Researcher: The binder covers an arginine-rich stretch of helices, loops and short strands on the very-short-patch-repair endonuclease of Mesorhizobium sp. YR577. The target sequence is: MTEGERKLWLELREFRRLYGIHVRRQAPLGPYIADFVIHERHLIIEVDGEHHFTATGHARDRKRDEWLASQGYKTLRFNTGELSDSFDGCVEEILRELGLMTGSEVTPTPNLSPQGGGGLC

The starting antibody Fv is: VH: EVQLVESGGGLVQPGGSLRLSCAASEFTFSEYSMSWVRQAPGKGLEWVSVIYSSGSTYYADSVKGRFTISRDNSKNTLYLQMNSLRAEDTGVYYCARGDNDRIDYWGQGTLVTVSS VL: DIQMTQSPSSLSASVGDRVTITCQASQDIDDFLNWYQQKPGKAPKLLIFDASNLHTGVPSRFSASGSGTDFTFTISSLQPEDIATYYCHQEFDEPETFGQGTRLEIK

Modelled complex:
């Protein structure tokens, strides 16, 4: 959709191959459409445009986030400036939230674990 | 090994209702998405519905408004409530487990027949 | 909705033959495509995930490749136990969709 969303999607679509994580884009969640969601991690990733800083925009964002939180989701929000100025840092924050933030650690689940960290018997 | 056992299928008249159940064992049920997939006699597979571990649900357009997927994690059981049944809903209904949305294990299915 | 078109719809081959089945998506689905085997009277079974990866315990005579819209599934040397219907399946977006299936028989 936006330039920042498109760039982030190109990175996030690789998460299935790299980490066994399926990132969905433009996902319906109740009355809202999330830019990106990882259902099994209860995580939403949003990219905000410049209208984010209006009073009306802040009220809409808070109402949306409160509703999604009531459904068990956490939202990570990035604005276009963050994505432009420190894209790798934004990706790093997402990986940290997913529990994948270790030096060179990649936990490519062999598709046997819902936790992404390894299977249990 | 992962085990999924469906039940609740049967013969019903058009407009009727059925509730399917799927008993799950040998894995941590609450951590996986669960799906229903159906197959009309002599036909291919048709995705029906999914419920994620988060509780979020999605439906095929053909069943939206008539079918309700749900889960009871305390009983390791997936449900499909089917209302306003039609002849085209006839088929074998499979319970399926999803690992990060990938359907990796299937039950043996339960037959639903909608006929006058 | 993403439409999945399989070819051929049915196929007869001899033991030892190389068998190829194709699947085409109506839009780019990257590598979010799986292949399932369904033997007569049984539930489907996962063979290949993410377009090319063999699921645990699947014999090496099965392989697959592709990305985007065009996908290929191959049995390098057909065995009698490979009689089944094979389905491709996209999980890129809901509603998830299957190809119409390819019935494979031994001559």
């Amino acid at each position: 959709m936006t330039e920042g969303e498109r760039k982030l999607w190109l990175e996030l679509r690789e998460f299935r191959r790299l980490y066994g994580i399926h990132v969905r884009r433009q996902a319906p969640l109740g009355p809202y459409i999330a830019d990106f969601v990882i259902h099994e991690r209860h995580l939403i990733i949003e990219v905000d445009g410049e209208h984010h800083f209006t009073a009306t925009g802040h009220a809409r964002d808070r109402k949306r986030d409160e509703w999604l939180a009531s459904q068990g989701y956490k939202t990570l929000r990035f604005n276009t400036g963050e994505l432009s100025d420190s894209f790798d840092g934004c990706v790093e924050e997402i990986l940290r939230e997913l529990g994948l933030m270790t030096g060179s650690e990649v936990t490519p689940t062999p598709n046997l674990s819902p936790q992404g960290g390894g299977g249990l018997c | 090994e992962v085990q999924l056992v469906e039940s609740g299928g049967g013969l019903v008249q058009p407009g009727g209702s059925l509730r399917l159940s799927c008993a799950a064992s040998e894995f941590t049920f609450s951590e996986y998405s669960m799906s229903w997939v159906r197959q009309a006699p002599g036909k291919g597979l048709e995705w029906v519905s999914v419920i994620y571990s988060s509780g979020s649900t999605y439906y095929a357009d053909s069943v939206k408004g008539r079918f309700t997927i749900s889960r009871d994690n305390s009983k390791n059981t997936l449900y499909l409530q089917m209302n306003s049944l039609r002849a085209e809903d006839t088929g074998v209904y499979y319970c399926a487990r999803g690992d990060n949305d990938r359907i990796d294990y299937w039950g043996q299915g339960t037959l639903v027949t909608v006929s006058s | 909705d993403i439409q999945m078109t399989q070819s051929p719809s049915s196929l007869s081959a001899s033991v030892g033959d190389r068998v190829t089945i194709t699947c085409q998506a109506s839009q780019d689905i990257d590598d979010f495509l799986n292949w399932y085997q369904q033997k007569p009277g049984k539930a489907p079974k996962l063979l290949i995930f993410d377009a090319s990866n063999l699921h645990t315990g699947v014999p090496s005579r099965f392989s697959a490749s592709g990305s985007g819209t065009d996908f290929t599934f191959t049995i390098s040397s057909l065995q009698p136990e490979d009689i089944a219907t094979y389905y491709c399946h996209q999980e890129f977006d809901e509603p998830e969709t299957f190809g119409q299936g390819t019935r494979l028989e031994i001559k």

How should I read the results?

Modeller: Every structure and binding change is computed, not measured, and reflects how a structure prediction rates the interface. Each variant is made from the best design so far, the parent, and compared with it. Binder residues carry VH or VL and are numbered sequentially along each chain; residues without a chain label are the target's.

Researcher: Is VH Y58S with VL D30M favourable for binding?

Modeller: No, it is predicted to be unfavourable. VH Y58, in CDR-H2, rests against P28 and H39 and hydrogen-bonds to the P28 backbone, while VL D30, in CDR-L1, forms a salt bridge with R13. Losing the ring or the charge could be responsible, but the variant has no reliable pose to inspect.

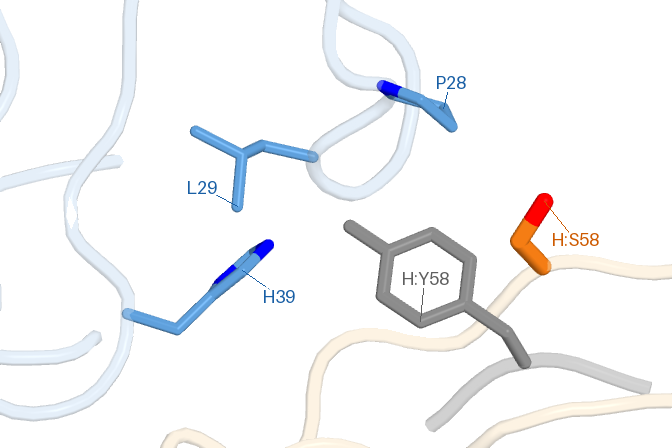
VH Y58S near P28, L29 and H39, with the old side chain gray, the new one orange and target residues blue. Here and below, any dashes link polar atoms that lie close in one sampled model; only those that persist from model to model count as bonds in the text.

Researcher: Does the variant with VH R102D and VL F92D lose affinity?

Modeller: Yes, predicted affinity falls sharply. VH R102, in CDR-H3, lies against the like-charged R16, and VL F92, in CDR-L3, against W9. An acid might suit R16, but would replace aromatic packing poorly at W9. The new contacts are uncertain, so neither mutation can be singled out.

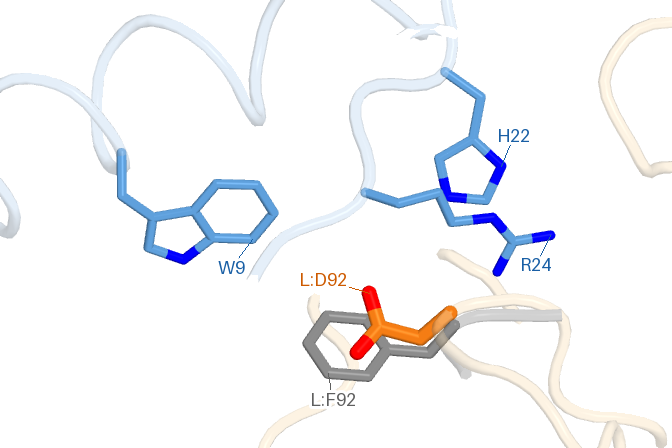
VL F92D with W9, H22 and R24.

Researcher: Should VH N100T go into affinity maturation?

Modeller: No, it is expected to undermine binding severely. This CDR-H3 asparagine hydrogen-bonds to the G20 backbone and, through its own backbone, to R16 and E40. Threonine gives no dependable pose; its branching and missing amide may disturb that network.

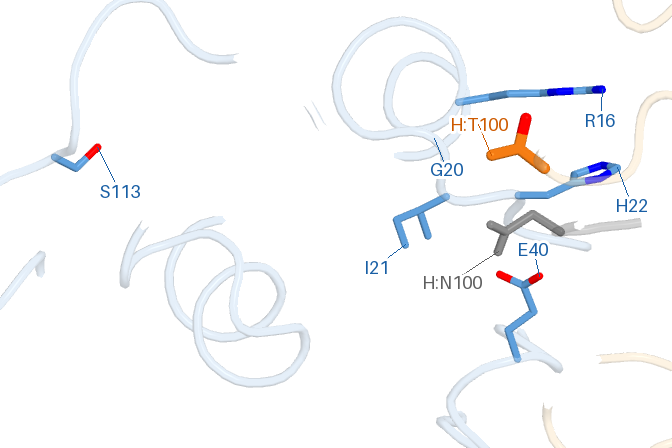
VH N100T among R16, G20, H22 and E40.

Researcher: Summarise the consequence of VH Y58H with VL D30Y.

Modeller: Greatly reduced binding is predicted, with no clear placement. Histidine may not reach the P28 backbone as tyrosine does, and VL Y30 lacks the charge that pairs with R13.

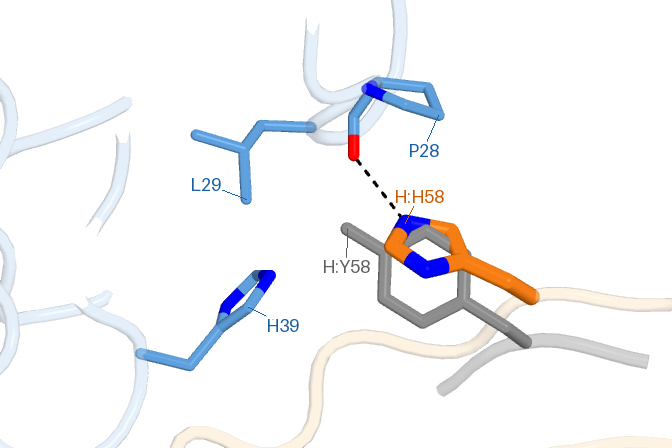
VH Y58H beside P28, L29 and H39.

Researcher: Is VH Y52W with VH S54T an upgrade over the parent?

Modeller: No, it is a large predicted downgrade. In CDR-H2, VH Y52 hydrogen-bonds to R24 and leans on H39, while VH S54 fits against H42 and hydrogen-bonds to Y73. Both replacements are bulkier, so crowding is plausible, though the pose is unresolved.

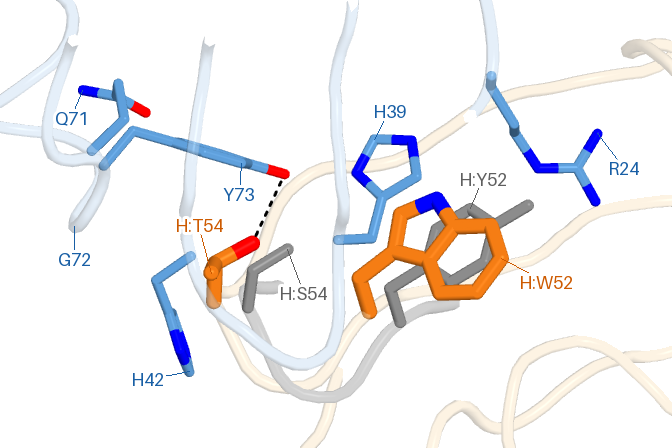
VH Y52W and VH S54T with R24, H39, H42 and Y73.

Researcher: Would VH Y58F with VH R102S be favourable?

Modeller: No, the prediction is strongly unfavourable. Phenylalanine lacks the hydroxyl that can bond to the P28 backbone, and serine lacks the length that lies along R16. Without a trustworthy pose, either loss remains a suspect.

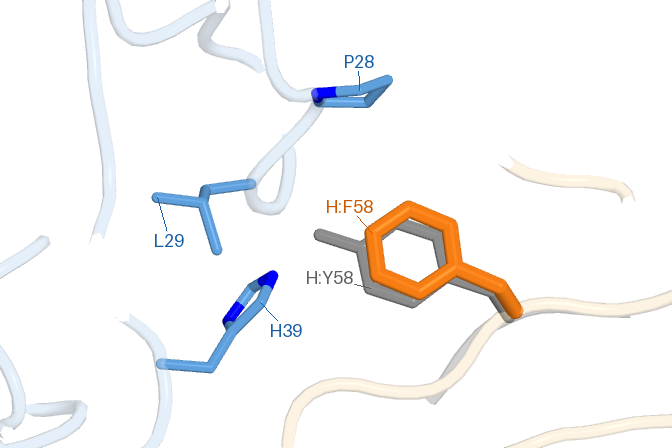
VH Y58F laid onto the parent's pose, near P28, L29 and H39.

Researcher: Does VH N100A with VH D101L cost affinity?

Modeller: Yes, much of the modelled affinity goes, and no firm pose emerges. Alanine removes the amide facing G20. Leucine removes a carboxylate that hydrogen-bonds to H22 and pairs with R24. Two nonpolar side chains probably suit this polar patch badly.

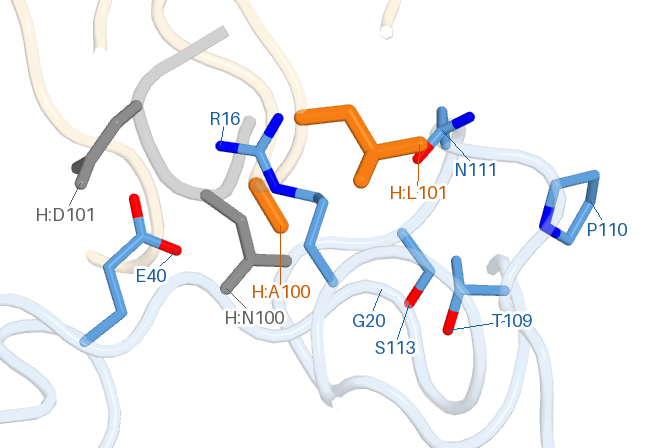
VH N100A and VH D101L laid onto the parent's pose, with R16, G20 and E40.

Researcher: Should VH Y58D with VL E91D be taken forward?

Modeller: Yes, the pair is predicted to boost binding and becomes the parent. VH D58 only grazes P28, giving up the tyrosine's packing and hydrogen bond. VL D91, in CDR-L3, keeps the R16 salt bridge and the backbone bond to R24, but not the one to H22. VH S54 gains a hydrogen bond to H39, while VH D101 loses its R24 salt bridge and VL D50 its packing against R16. These contacts, mostly losses, don't explain the gain.

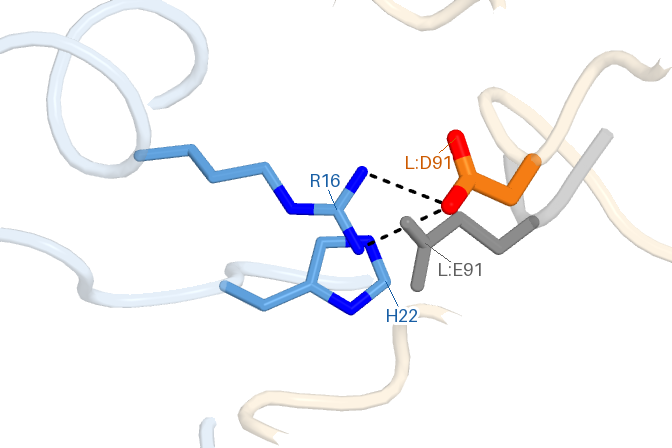
VL E91D beside R16 and H22.

Researcher: What is the consequence of VH S54Y with VL E96Y?

Modeller: Much weaker predicted binding, with no settled pose. Tyrosine may be too large for the serine's place among H39, H42 and Y73, and the CDR-L3 mutation removes an acid that pairs with R24.

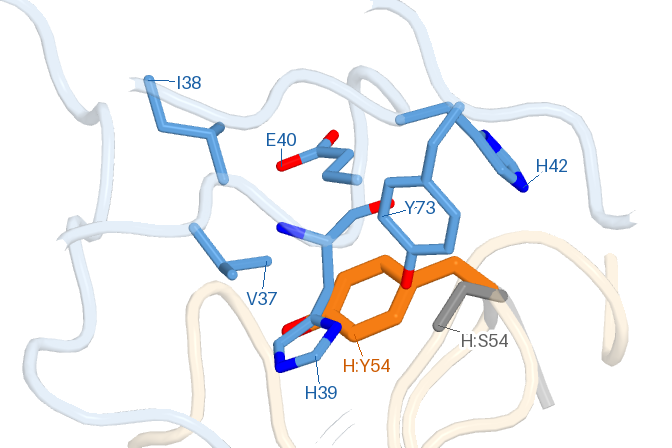
VH S54Y laid onto the parent's pose, among H39, E40, H42 and Y73.

Researcher: Does VH Y52L with VL D31N improve on the parent?

Modeller: No, it is a steep computed downgrade. VL D31, in CDR-L1, only brushes R17, whereas VH Y52 engages both R24 and H39. That makes the tyrosine the likelier loss, but the mutations come together and the new geometry is uncertain.

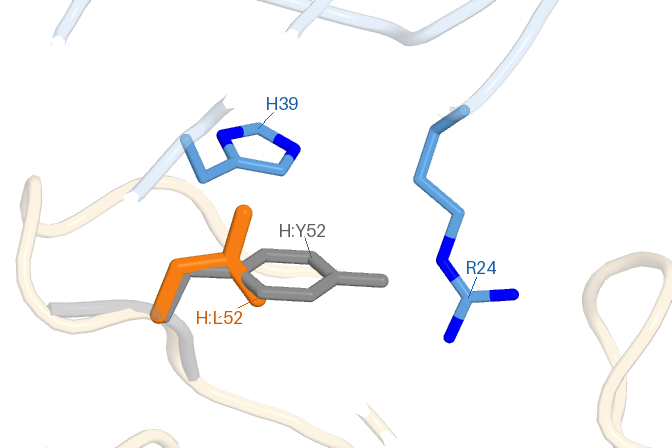
VH Y52L laid onto the parent's pose, with R24 and H39.

Researcher: Is VH S56M a favourable mutation?

Modeller: Yes, it is predicted to be favourable and joins the parent. This CDR-H2 serine hydrogen-bonds to Y73; methionine instead nestles against L29, W67, Q71 and Y73. Covering that largely hydrophobic patch apparently outweighs losing the bond, along with VH S54's contacts to H39 and H42.

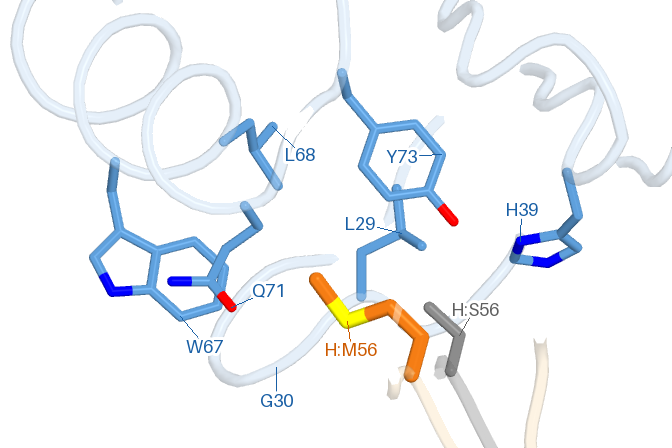
VH S56M among L29, W67, Q71 and Y73.

Researcher: Does the variant with VH R102K and VL D93N lose affinity?

Modeller: No, predicted affinity is about the same, and the parent stays. VH K102 leaves the like-charged R16 without finding a lasting partner. In CDR-L3, VL N93 trades a salt bridge with R25 for hydrogen bonds to the R25 and Q26 backbone. Elsewhere, contacts with H42 appear while VL D28 loses its R13 salt bridge, so gains and losses may cancel.

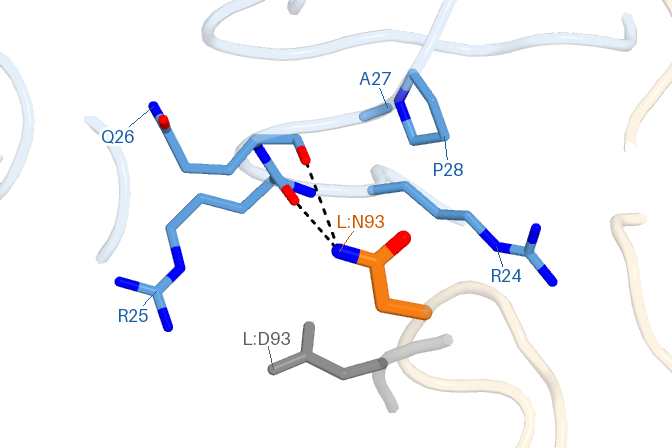
VL D93N alongside R24, R25 and Q26.

Researcher: Should VL F32L with VL D91E go into maturation?

Modeller: No, the pair is expected to undermine binding. VL F32, in CDR-L1, touches R16 and H22, but leucine reaches only R16. The restored glutamate makes the same contacts as the aspartate, which points tentatively to the lost H22 packing.

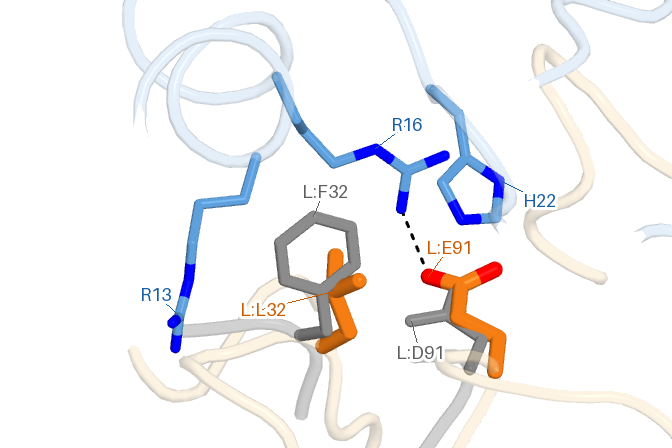
VL F32L and VL D91E with R13, R16 and H22.

Researcher: Summarise the effect of VH D58V with VH N100Q.

Modeller: Enhanced binding is predicted, and both enter the parent. Valine keeps the P28 contact without a charge. Glutamine retains the backbone bond to R16, adds hydrogen bonds to E40 and the H22 backbone, and lies against E40. VH S53 also gains a bond to H42, and VH D101 settles against R24. The longer amide plausibly helps, though valine may contribute too.

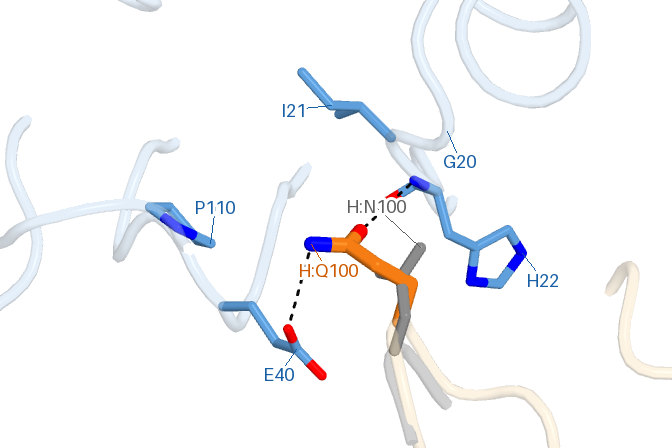
VH N100Q among G20, I21, H22 and E40.

Researcher: Is VL D50L an upgrade?

Modeller: No, it is a predicted downgrade. This CDR-L2 aspartate forms a salt bridge with R16, whereas leucine merely touches it. VH D101 picks up a bridge to R16, but VH Q100 loses its backbone bond there. The acid seems to serve this arginine better than packing alone.

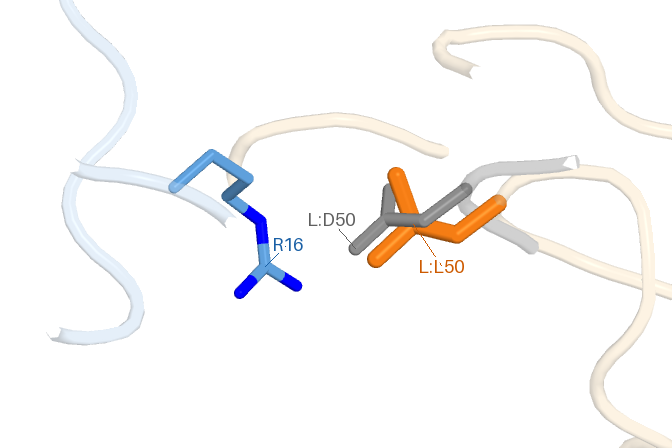
VL D50L beside R16.

Researcher: Is VL D50L favourable when combined with VH R102Y?

Modeller: No, that is modelled as unfavourable too. Tyrosine removes the like charge near R16 but holds no consistent target contact, and leucine again forfeits the salt bridge. Easing the repulsion apparently doesn't compensate.

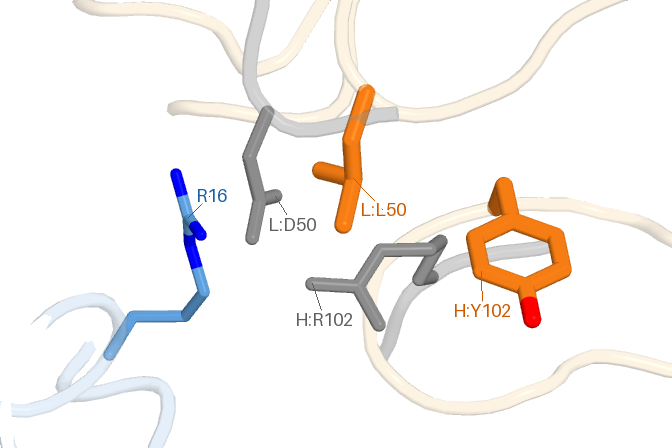
VL D50L and VH R102Y with R16.

Researcher: Which design is best overall?

Modeller: The one carrying VH S56M, VH Y58V (by way of aspartate), VH N100Q and VL E91D. It is predicted to bind far better than the start, with a confidently modelled interface: VH: EVQLVESGGGLVQPGGSLRLSCAASEFTFSEYSMSWVRQAPGKGLEWVSVIYSSGMTVYADSVKGRFTISRDNSKNTLYLQMNSLRAEDTGVYYCARGDQDRIDYWGQGTLVTVSS VL: DIQMTQSPSSLSASVGDRVTITCQASQDIDDFLNWYQQKPGKAPKLLIFDASNLHTGVPSRFSASGSGTDFTFTISSLQPEDIATYYCHQDFDEPETFGQGTRLEIK

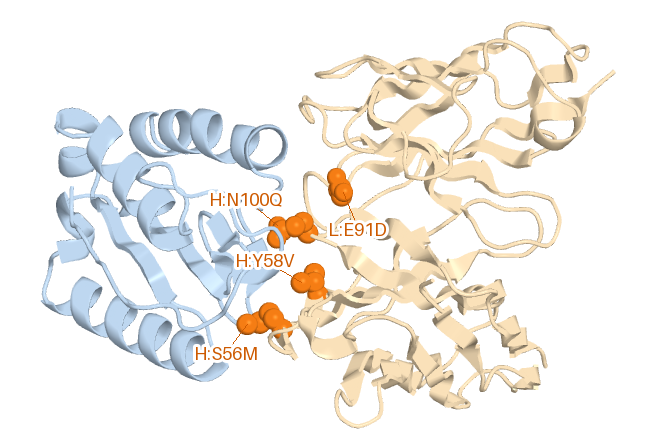
The final complex, with the target pale blue, the binder pale orange and side chains that differ from the start as orange spheres.

Researcher: So what does this target want from a binder?

Modeller: The predictions favour acids facing its arginines: VL D28 and VL D30 at R13, VL D50 and VL D91 at R16, and VH D101, VL E94 and VL E96 at R24. The acid facing R25, VL D93, looks more replaceable. They also favour a long hydrophobic side chain, VH M56, on the patch around W67, and an amide, VH Q100, between H22 and E40.

On evidence from paired mutations, they favour keeping the aromatics VH Y52 against H39, VL F32 against H22 and VL F92 against W9, and keeping VH S54 small. P28 needs no aromatic partner, since VH V58 serves. The clearest things to avoid are threonine at VH position 100 and trading the VL D50 salt bridge for hydrophobic contact.